# Editing a minibinder against the killer suppression protein HigA

The surface that this binder covers on HigA, a killer suppression protein from Planctomycetia, has two kinds of terrain. One is a helical stretch crowded with arginines and acidic side chains. Beside it runs a loop region with phenylalanine, proline and leucine among its polar residues.

Target sequence: MLIGYASTKLEKVCTKRKETLKALSQESAEVLPRRLEDLEAFNNLGQIPIRQTPLHFHPLREDRSGEYVIKLKGGDGIVFRPTGDFETSEDGAPILASVTKIEVVLVGNYHSND

Starting binder, 75 residues: GLTPRERRIQELKEQAENFRIMRDHWYRQHLRYEAILASGDGDDRDRDAAEDDYRNYQLATRRLAGVLAKLAAAQ

In silico complex, binder last:
């Protein structure tokens, strides 16, 4: 999939080692490039198995409804949303097999709302 | 509808398929990095990537074996 970033700051955190190490724990910073490559390797979101794998890919709820996550280390993750042209079901949920472009919106602890 | 036993078997089959997908994904990425290293063009980051992908492949393989054992016991 094609990966975009919600801000220039977030792009630097995800693509520049020094910025990654400032923003994340060492354990999460070391695996972040690998998890981004995992996302790039799939053609669409429908190809990624939900939950029950080491990626632990799943939709988020409540204030992050419409966003998705894969795990880093500890409580950290890569939070992203579908972008570009994609299809939706009648209830407004994305049809994941139609999602070929995503945008990273947060890296780090995604359970905090503060 | 499905009985509780049939529902469990279906869930185990789905888990097995999920671990096969991830196992194959990480093995394919591992082979890609191993080819870069074998060509002489690789560096320490490519070596670390090859090792990480192999480690994830091994984990998915062990999880798959565990699920398949549970599936055999349930049938």
């Amino acid at each position: 999939m094609l990966i975009g970033y919600a801000s220039t700051k977030l792009e630097k955190v995800c693509t520049k080692r020094k910025e990654t190490l400032k923003a994340l724990s060492q354990e999460s910073a070391e695996v972040l490039p690998r998890r981004l490559e995992d996302l790039e390797a799939f053609n669409n979101l429908g190809q990624i198995p939900i939950r029950q794998t080491p990626l632990h890919f799943h939709p988020l709820r409540e204030d992050r409804s419409g966003e998705y996550v894969i795990k880093l280390k500890g409580g950290d993750g890569i939070v992203f949303r579908p972008t570009g042209d994609f299809e939706t079901s009648e209830d407004g949920a994305p049809i994941l097999a139609s999602v070929t472009k995503i945008e990273v919106v947060l890296v780090g602890n995604y359970h905090s709302n503060d | 509808g499905l009985t509780p036993r049939e529902r469990r078997i279906q869930e185990l089959k789905e888990q097995a398929e999920n671990f096969r997908i991830m196992r194959d994904h990480w093995y394919r990425q591992h082979l890609r990095y191993e080819a870069i290293l074998a060509s002489g063009d690789g560096d320490d980051r490519d070596r670390d990537a090859a090792e990480d992908d192999y480690r994830n492949y091994q984990l998915a393989t062990r999880r798959l074996a565990g699920v398949l054992a549970k599936l055999a016991a349930a049938q």

The binder's first helix lay across both regions, while its second met the target's Arg34, Arg35 and Pro54. Each variant was built on the best design so far, the baseline, and compared with it. All structures and outcomes here are model predictions, and experiments might show something different.

## D53Y

With D53Y, the binder was predicted to grip the target far better. Asp53, on the binder's second helix, had formed a salt bridge with the target's Arg34 but also sat close to the negatively charged Asp38. Tyrosine packed against Arg34, hydrogen-bonded to its backbone and made a hydrogen bond with Asp38. Replacing repulsion with a neutral group able to pack and donate a hydrogen bond probably outweighed the lost salt bridge.

Elsewhere, the binder's Asn18 and Phe19 gained contacts, while its Gln29 and Tyr33 lost hydrogen bonds. This variant became the baseline.

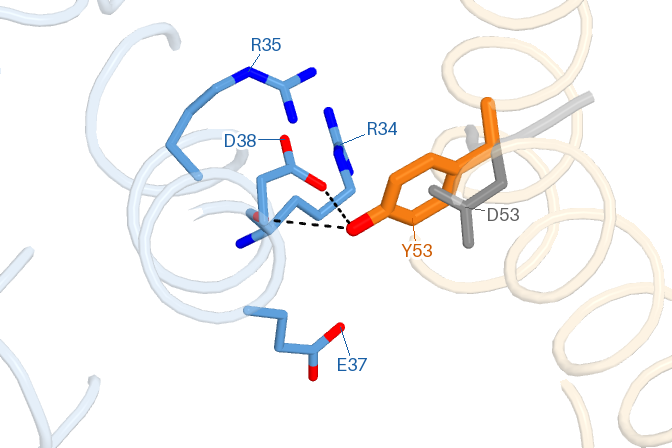
D53Y beside the target's Arg34, Arg35, Glu37 and Asp38, with the old side chain in gray, the new one in orange and target residues in blue. Dashes in these pictures mark polar contacts in a single prediction; the text follows the consensus of the predictions, so the two can differ.

## M22A

Against the target, M22A made for a better binder in the model. Met22, on the first helix, had touched the target's Phe42, Pro49, Thr53 and Leu55, whereas alanine kept only Phe42. Lost packing does not explain an improvement, though a small side chain may have let the helix settle more comfortably against the loop. The edit was carried forward.

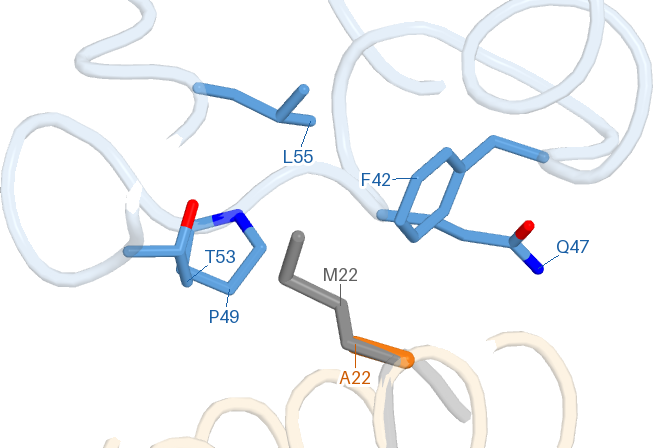
M22A with the target's Phe42, Gln47, Pro49, Thr53 and Leu55.

## F19L

Incorporating F19L left predicted affinity about the same. The binder's Phe19, a turn earlier on that helix, had rested on the target's Pro49, Gln52 and Thr53. Leucine reached only Pro49, which suggests that an aromatic ring was dispensable here. The baseline kept phenylalanine.

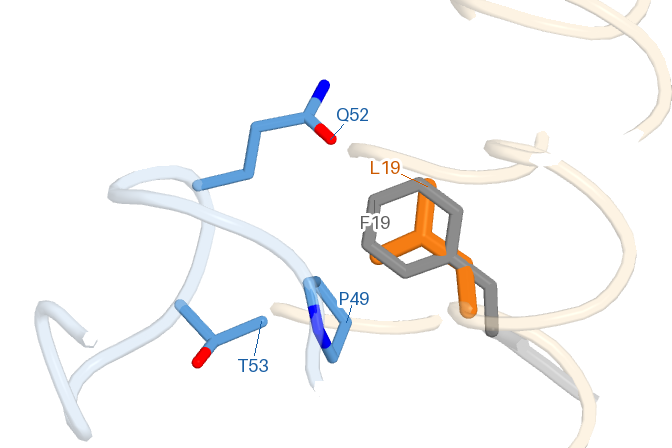
F19L next to the target's Pro49, Gln52 and Thr53.

## Y53D

With Y53D, the modelled grip was far worse. Restoring aspartate removed the tyrosine that had engaged the target's Arg34 and Asp38, and no reliable bound arrangement emerged. There were thus no new contacts to inspect, but renewed repulsion from Asp38 is a plausible contributor. Tyr53 stayed.

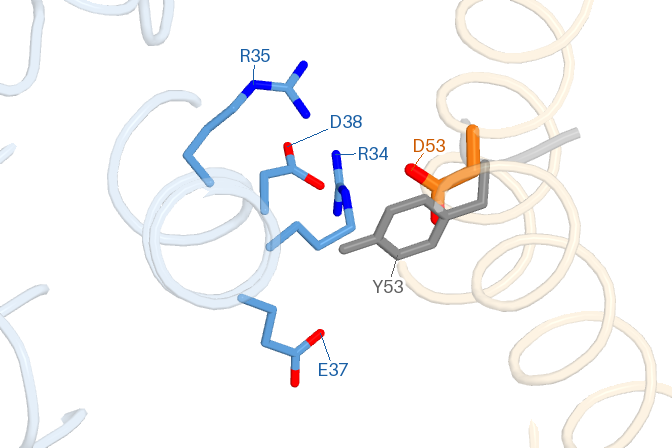
Y53D with the target's Arg34, Arg35, Glu37 and Asp38.

## D52E

D52E made for a better predicted binder. In the baseline, Asp52 on the second helix paired only with the target's Arg35. Glutamate, with the same charge and an extra methylene, formed salt bridges with both Arg34 and Arg35, so its longer reach probably helped. The binder's Gln29 also gained a hydrogen bond to the target's Glu37. Glu52 joined the baseline.

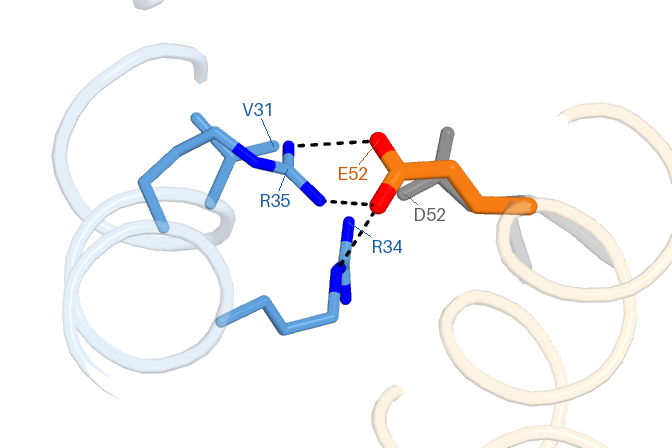
D52E near the target's Val31, Arg34 and Arg35.

## I21V

Incorporating I21V reduced computed affinity. Ile21, on the first helix, had packed against the target's Phe42 and Gln47. Valine is one carbon shorter and touched only Phe42, suggesting that the contact with Gln47 was worth having. The baseline retained isoleucine.

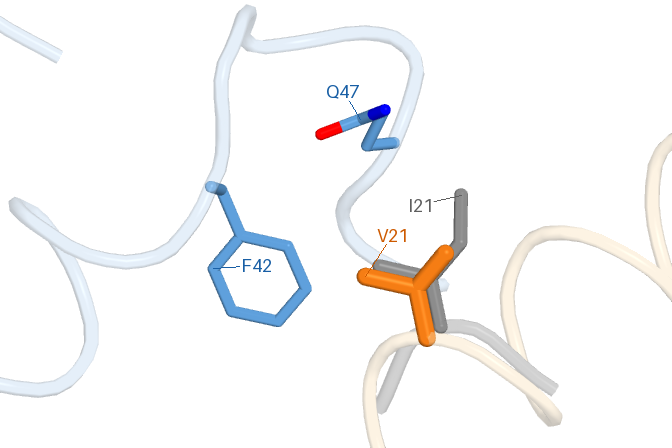
I21V beside the target's Phe42 and Gln47.

## Y53V

With Y53V, the binder was expected to hold the target far less well, and the model could not place it with confidence. Valine has neither the length of the binder's Tyr53 nor the hydroxyl suited to hydrogen bonding with the target's Arg34 backbone and Asp38. Simply being uncharged was apparently not enough here, and the edit was dropped.

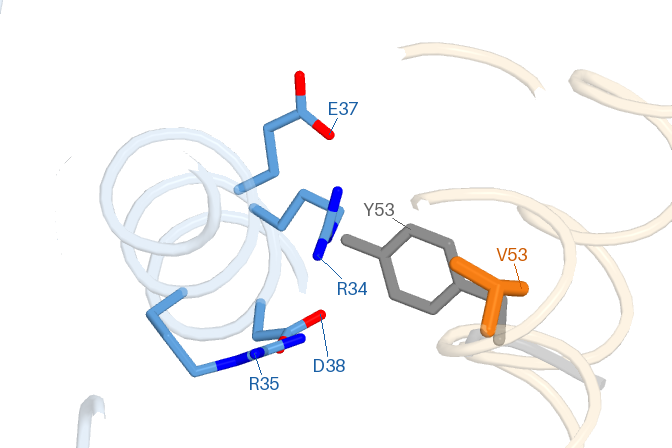
Y53V laid onto the earlier design's pose, with the target's Arg34, Arg35, Glu37 and Asp38.

## Y53R

Against the target, Y53R made for a far worse binder in the prediction, again without a dependable pose. Arginine could in principle pair with the target's Asp38, but it would also bring positive charge up against Arg34. With opposite charges side by side, this spot seemed to suit a neutral ring with a hydroxyl better than either charge. Tyr53 remained.

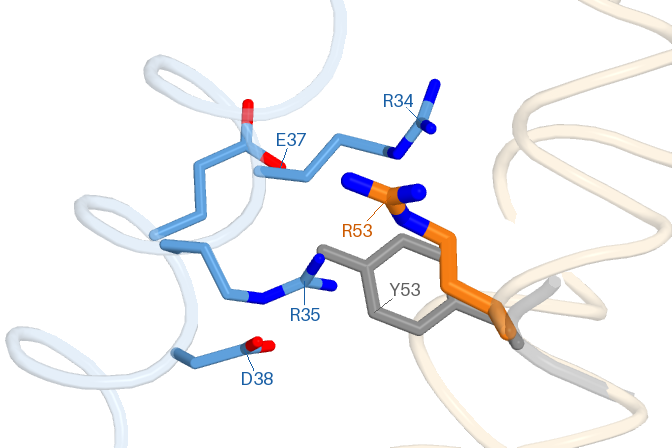
Y53R superimposed on the earlier design's pose, near the target's Arg34, Arg35, Glu37 and Asp38.

## W26N

Incorporating W26N sharply lowered predicted affinity. Trp26, on the first helix, had packed on the target's Thr53 and Leu55 and hydrogen-bonded to Asp38. Asparagine still touched Thr53 and found a hydrogen bond to the Gln52 backbone, but lost Leu55 and Asp38. The binder's Ala22 also came away from the target's Phe42. A small polar group was probably a poor replacement for a broad nonpolar face, and the baseline was unchanged.

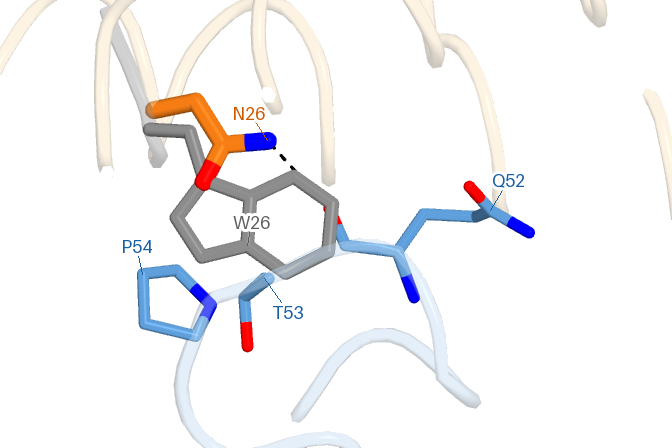
W26N with the old binder laid onto the new pose, showing the target's Gln52, Thr53 and Pro54.

## F19H

With F19H, the computed grip was worse. Histidine kept the packing on the target's Pro49 and Gln52 and added a hydrogen bond to Gln52, but lost Thr53. Other contacts shifted too: the binder's His25 gained the target's Phe42 as Ala22 lost it, and the binder's Trp26 gave up Thr53 and its hydrogen bond to Asp38.

Leucine had also lost Thr53 without a clear penalty, so histidine's polarity or these wider shifts are likelier explanations. The edit was not kept.

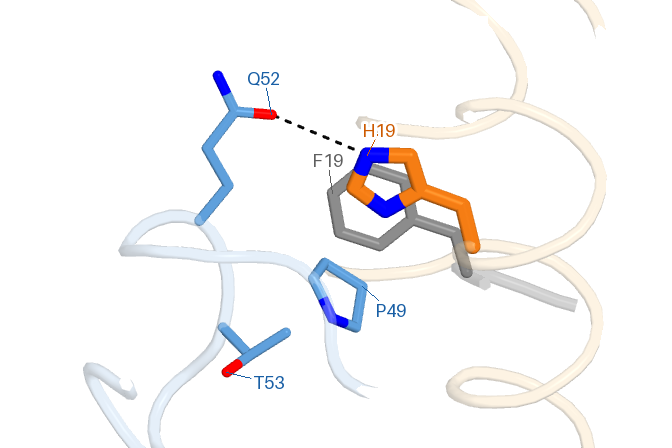
F19H against the target's Pro49, Gln52 and Thr53.

## F19M and W26F

Together, F19M and W26F made for a better modelled binder. Methionine preserved the packing on the target's Pro49, Gln52 and Thr53. Phenylalanine at binder position 26 stayed on Thr53 and Leu55, although it could not make tryptophan's hydrogen bond to Asp38. The binder's His25 gained packing on the target's Phe42, and its Tyr53 on Asp38.

Slimmer nonpolar side chains may have allowed a closer fit, but neither edit can be credited individually. Both entered the baseline.

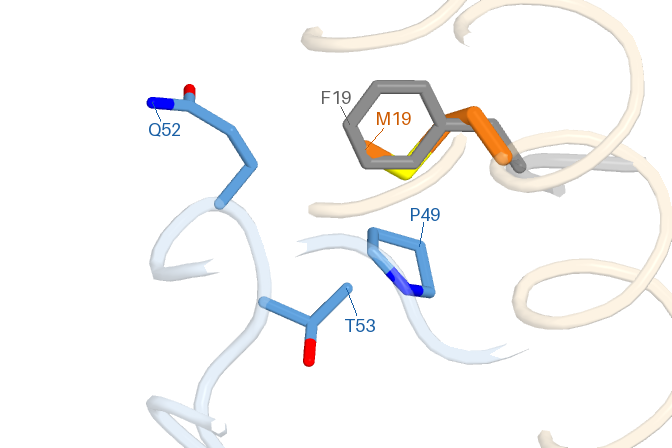
F19M with the target's Pro49, Gln52 and Thr53.

## E52K

Incorporating E52K caused a large drop in expected affinity and left the binder's position uncertain. Its Glu52 had paired with the target's Arg34 and Arg35. Lysine would face those arginines with a like charge, presumably turning attraction into repulsion. Glutamate stayed.

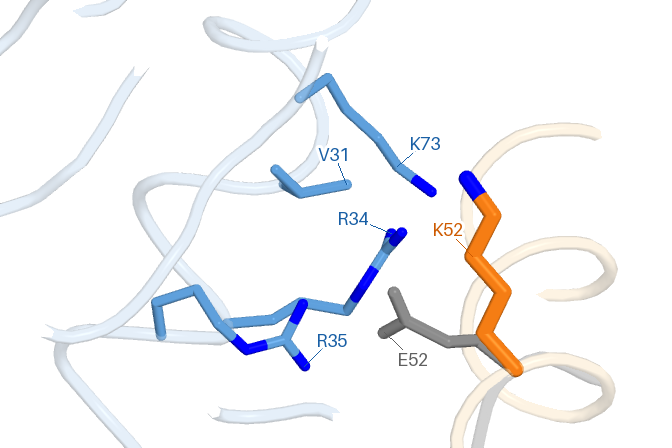
E52K laid onto the earlier design's pose, with the target's Val31, Arg34, Arg35 and Lys73.

## L59F

With L59F, the binder was predicted to grip about as well as before. Leu59, on the second helix, had packed on the target's Pro54, and phenylalanine reached Thr53 as well. The added contact brought no clear benefit, so the baseline kept leucine.

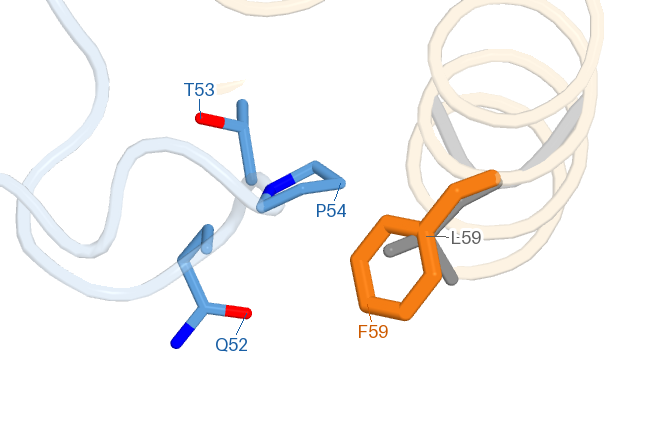
L59F beside the target's Gln52, Thr53 and Pro54.

## F26Y and R45E

Against the target, F26Y with R45E made for a far worse predicted binder. Where the binder's Phe26 had packed on the target's Thr53 and Leu55, tyrosine only grazed those residues, Asp38 and Pro54. On the second helix, Arg45 had lain against the target's Glu30 and the like-charged Arg17. Glutamate formed a salt bridge with Arg17, but it and the binder's Asp48 now sat near the negative Glu30.

The binder's Ala22, His25 and Tyr33 also lost contacts with the target's Pro49, Phe42 and Glu37, respectively. This variant alone could not separate the edits' effects, and neither was kept.

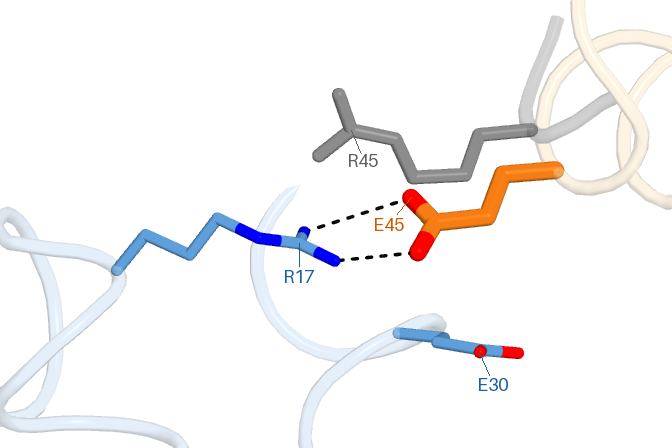
R45E with the target's Arg17 and Glu30.

## Q29E

Incorporating Q29E greatly reduced modelled affinity. Gln29, on the first helix, had hydrogen-bonded to the target's Glu37. Glutamate is nearly the same shape, but it replaced a hydrogen-bond donor with a negative charge beside another negative charge. That probably explains the loss, and Gln29 was retained.

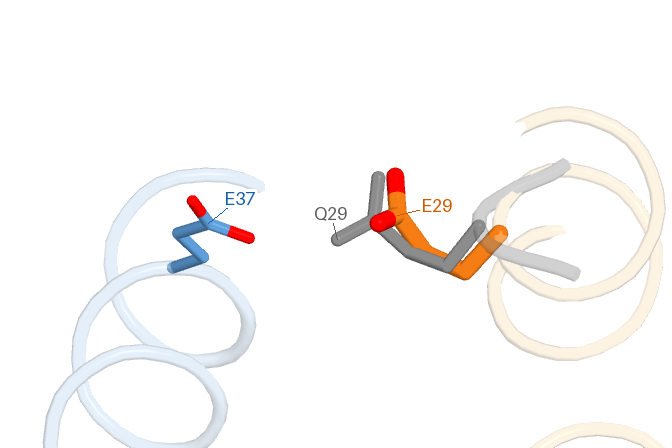
Q29E next to the target's Glu37.

## R45E

With R45E alone, the predicted grip was about the same. The binder's glutamate again paired with the target's Arg17 while it and the binder's Asp48 lay near Glu30, apparently trading one repulsion for another. The baseline kept Arg45.

This points to F26Y, alone or in combination, as the source of the earlier pair's large loss. Its added hydroxyl may have disturbed the ring's fit against the target's loop.

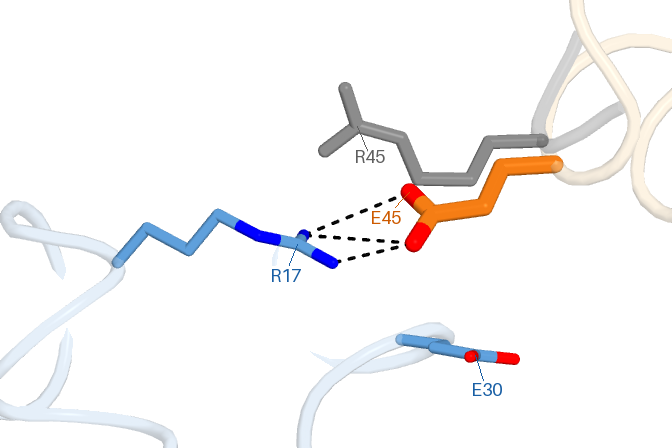
R45E between the target's Arg17 and Glu30.

## The best design

The best design carried F19M, M22A, W26F, D52E and D53Y. It was predicted to bind far better than the starting binder, with a confidently modelled interface.

Final sequence: GLTPRERRIQELKEQAENMRIARDHFYRQHLRYEAILASGDGDDRDRDAAEEYYRNYQLATRRLAGVLAKLAAAQ

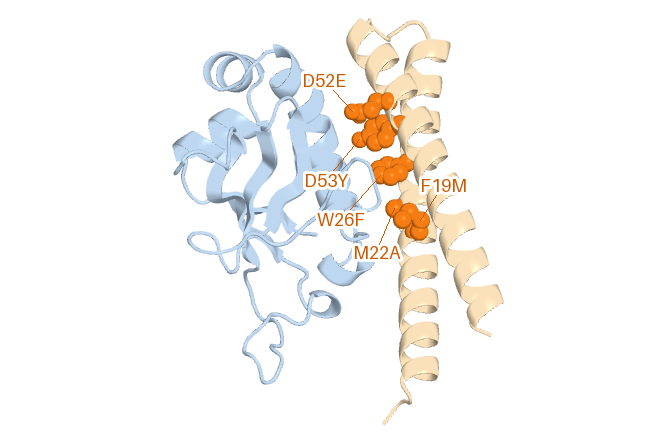
The whole final complex, with the target in pale blue, the binder in pale orange and side chains that differ from the start as orange spheres.

## What this target wants from a binder

Along the target's charged helix, the predictions favor tyrosine at binder position 53, against Arg34 and Asp38, and glutamate at 52, reaching Arg34 and Arg35. At binder position 29 they favor a neutral hydrogen-bond donor such as glutamine, facing the target's Glu37 alongside the binder's Arg32 and Tyr33.

Against the target's loop, they favor nonpolar side chains of the appropriate size: isoleucine at binder position 21, a small alanine at 22, and methionine at 19 paired with phenylalanine at 26. Binder positions 45 and 59 tolerated the alternatives tried.

The predictions argue against aspartate, valine or arginine at binder position 53, lysine at 52 and glutamate at 29. They also disfavor valine at 21, histidine at 19, and asparagine or, probably, tyrosine at 26.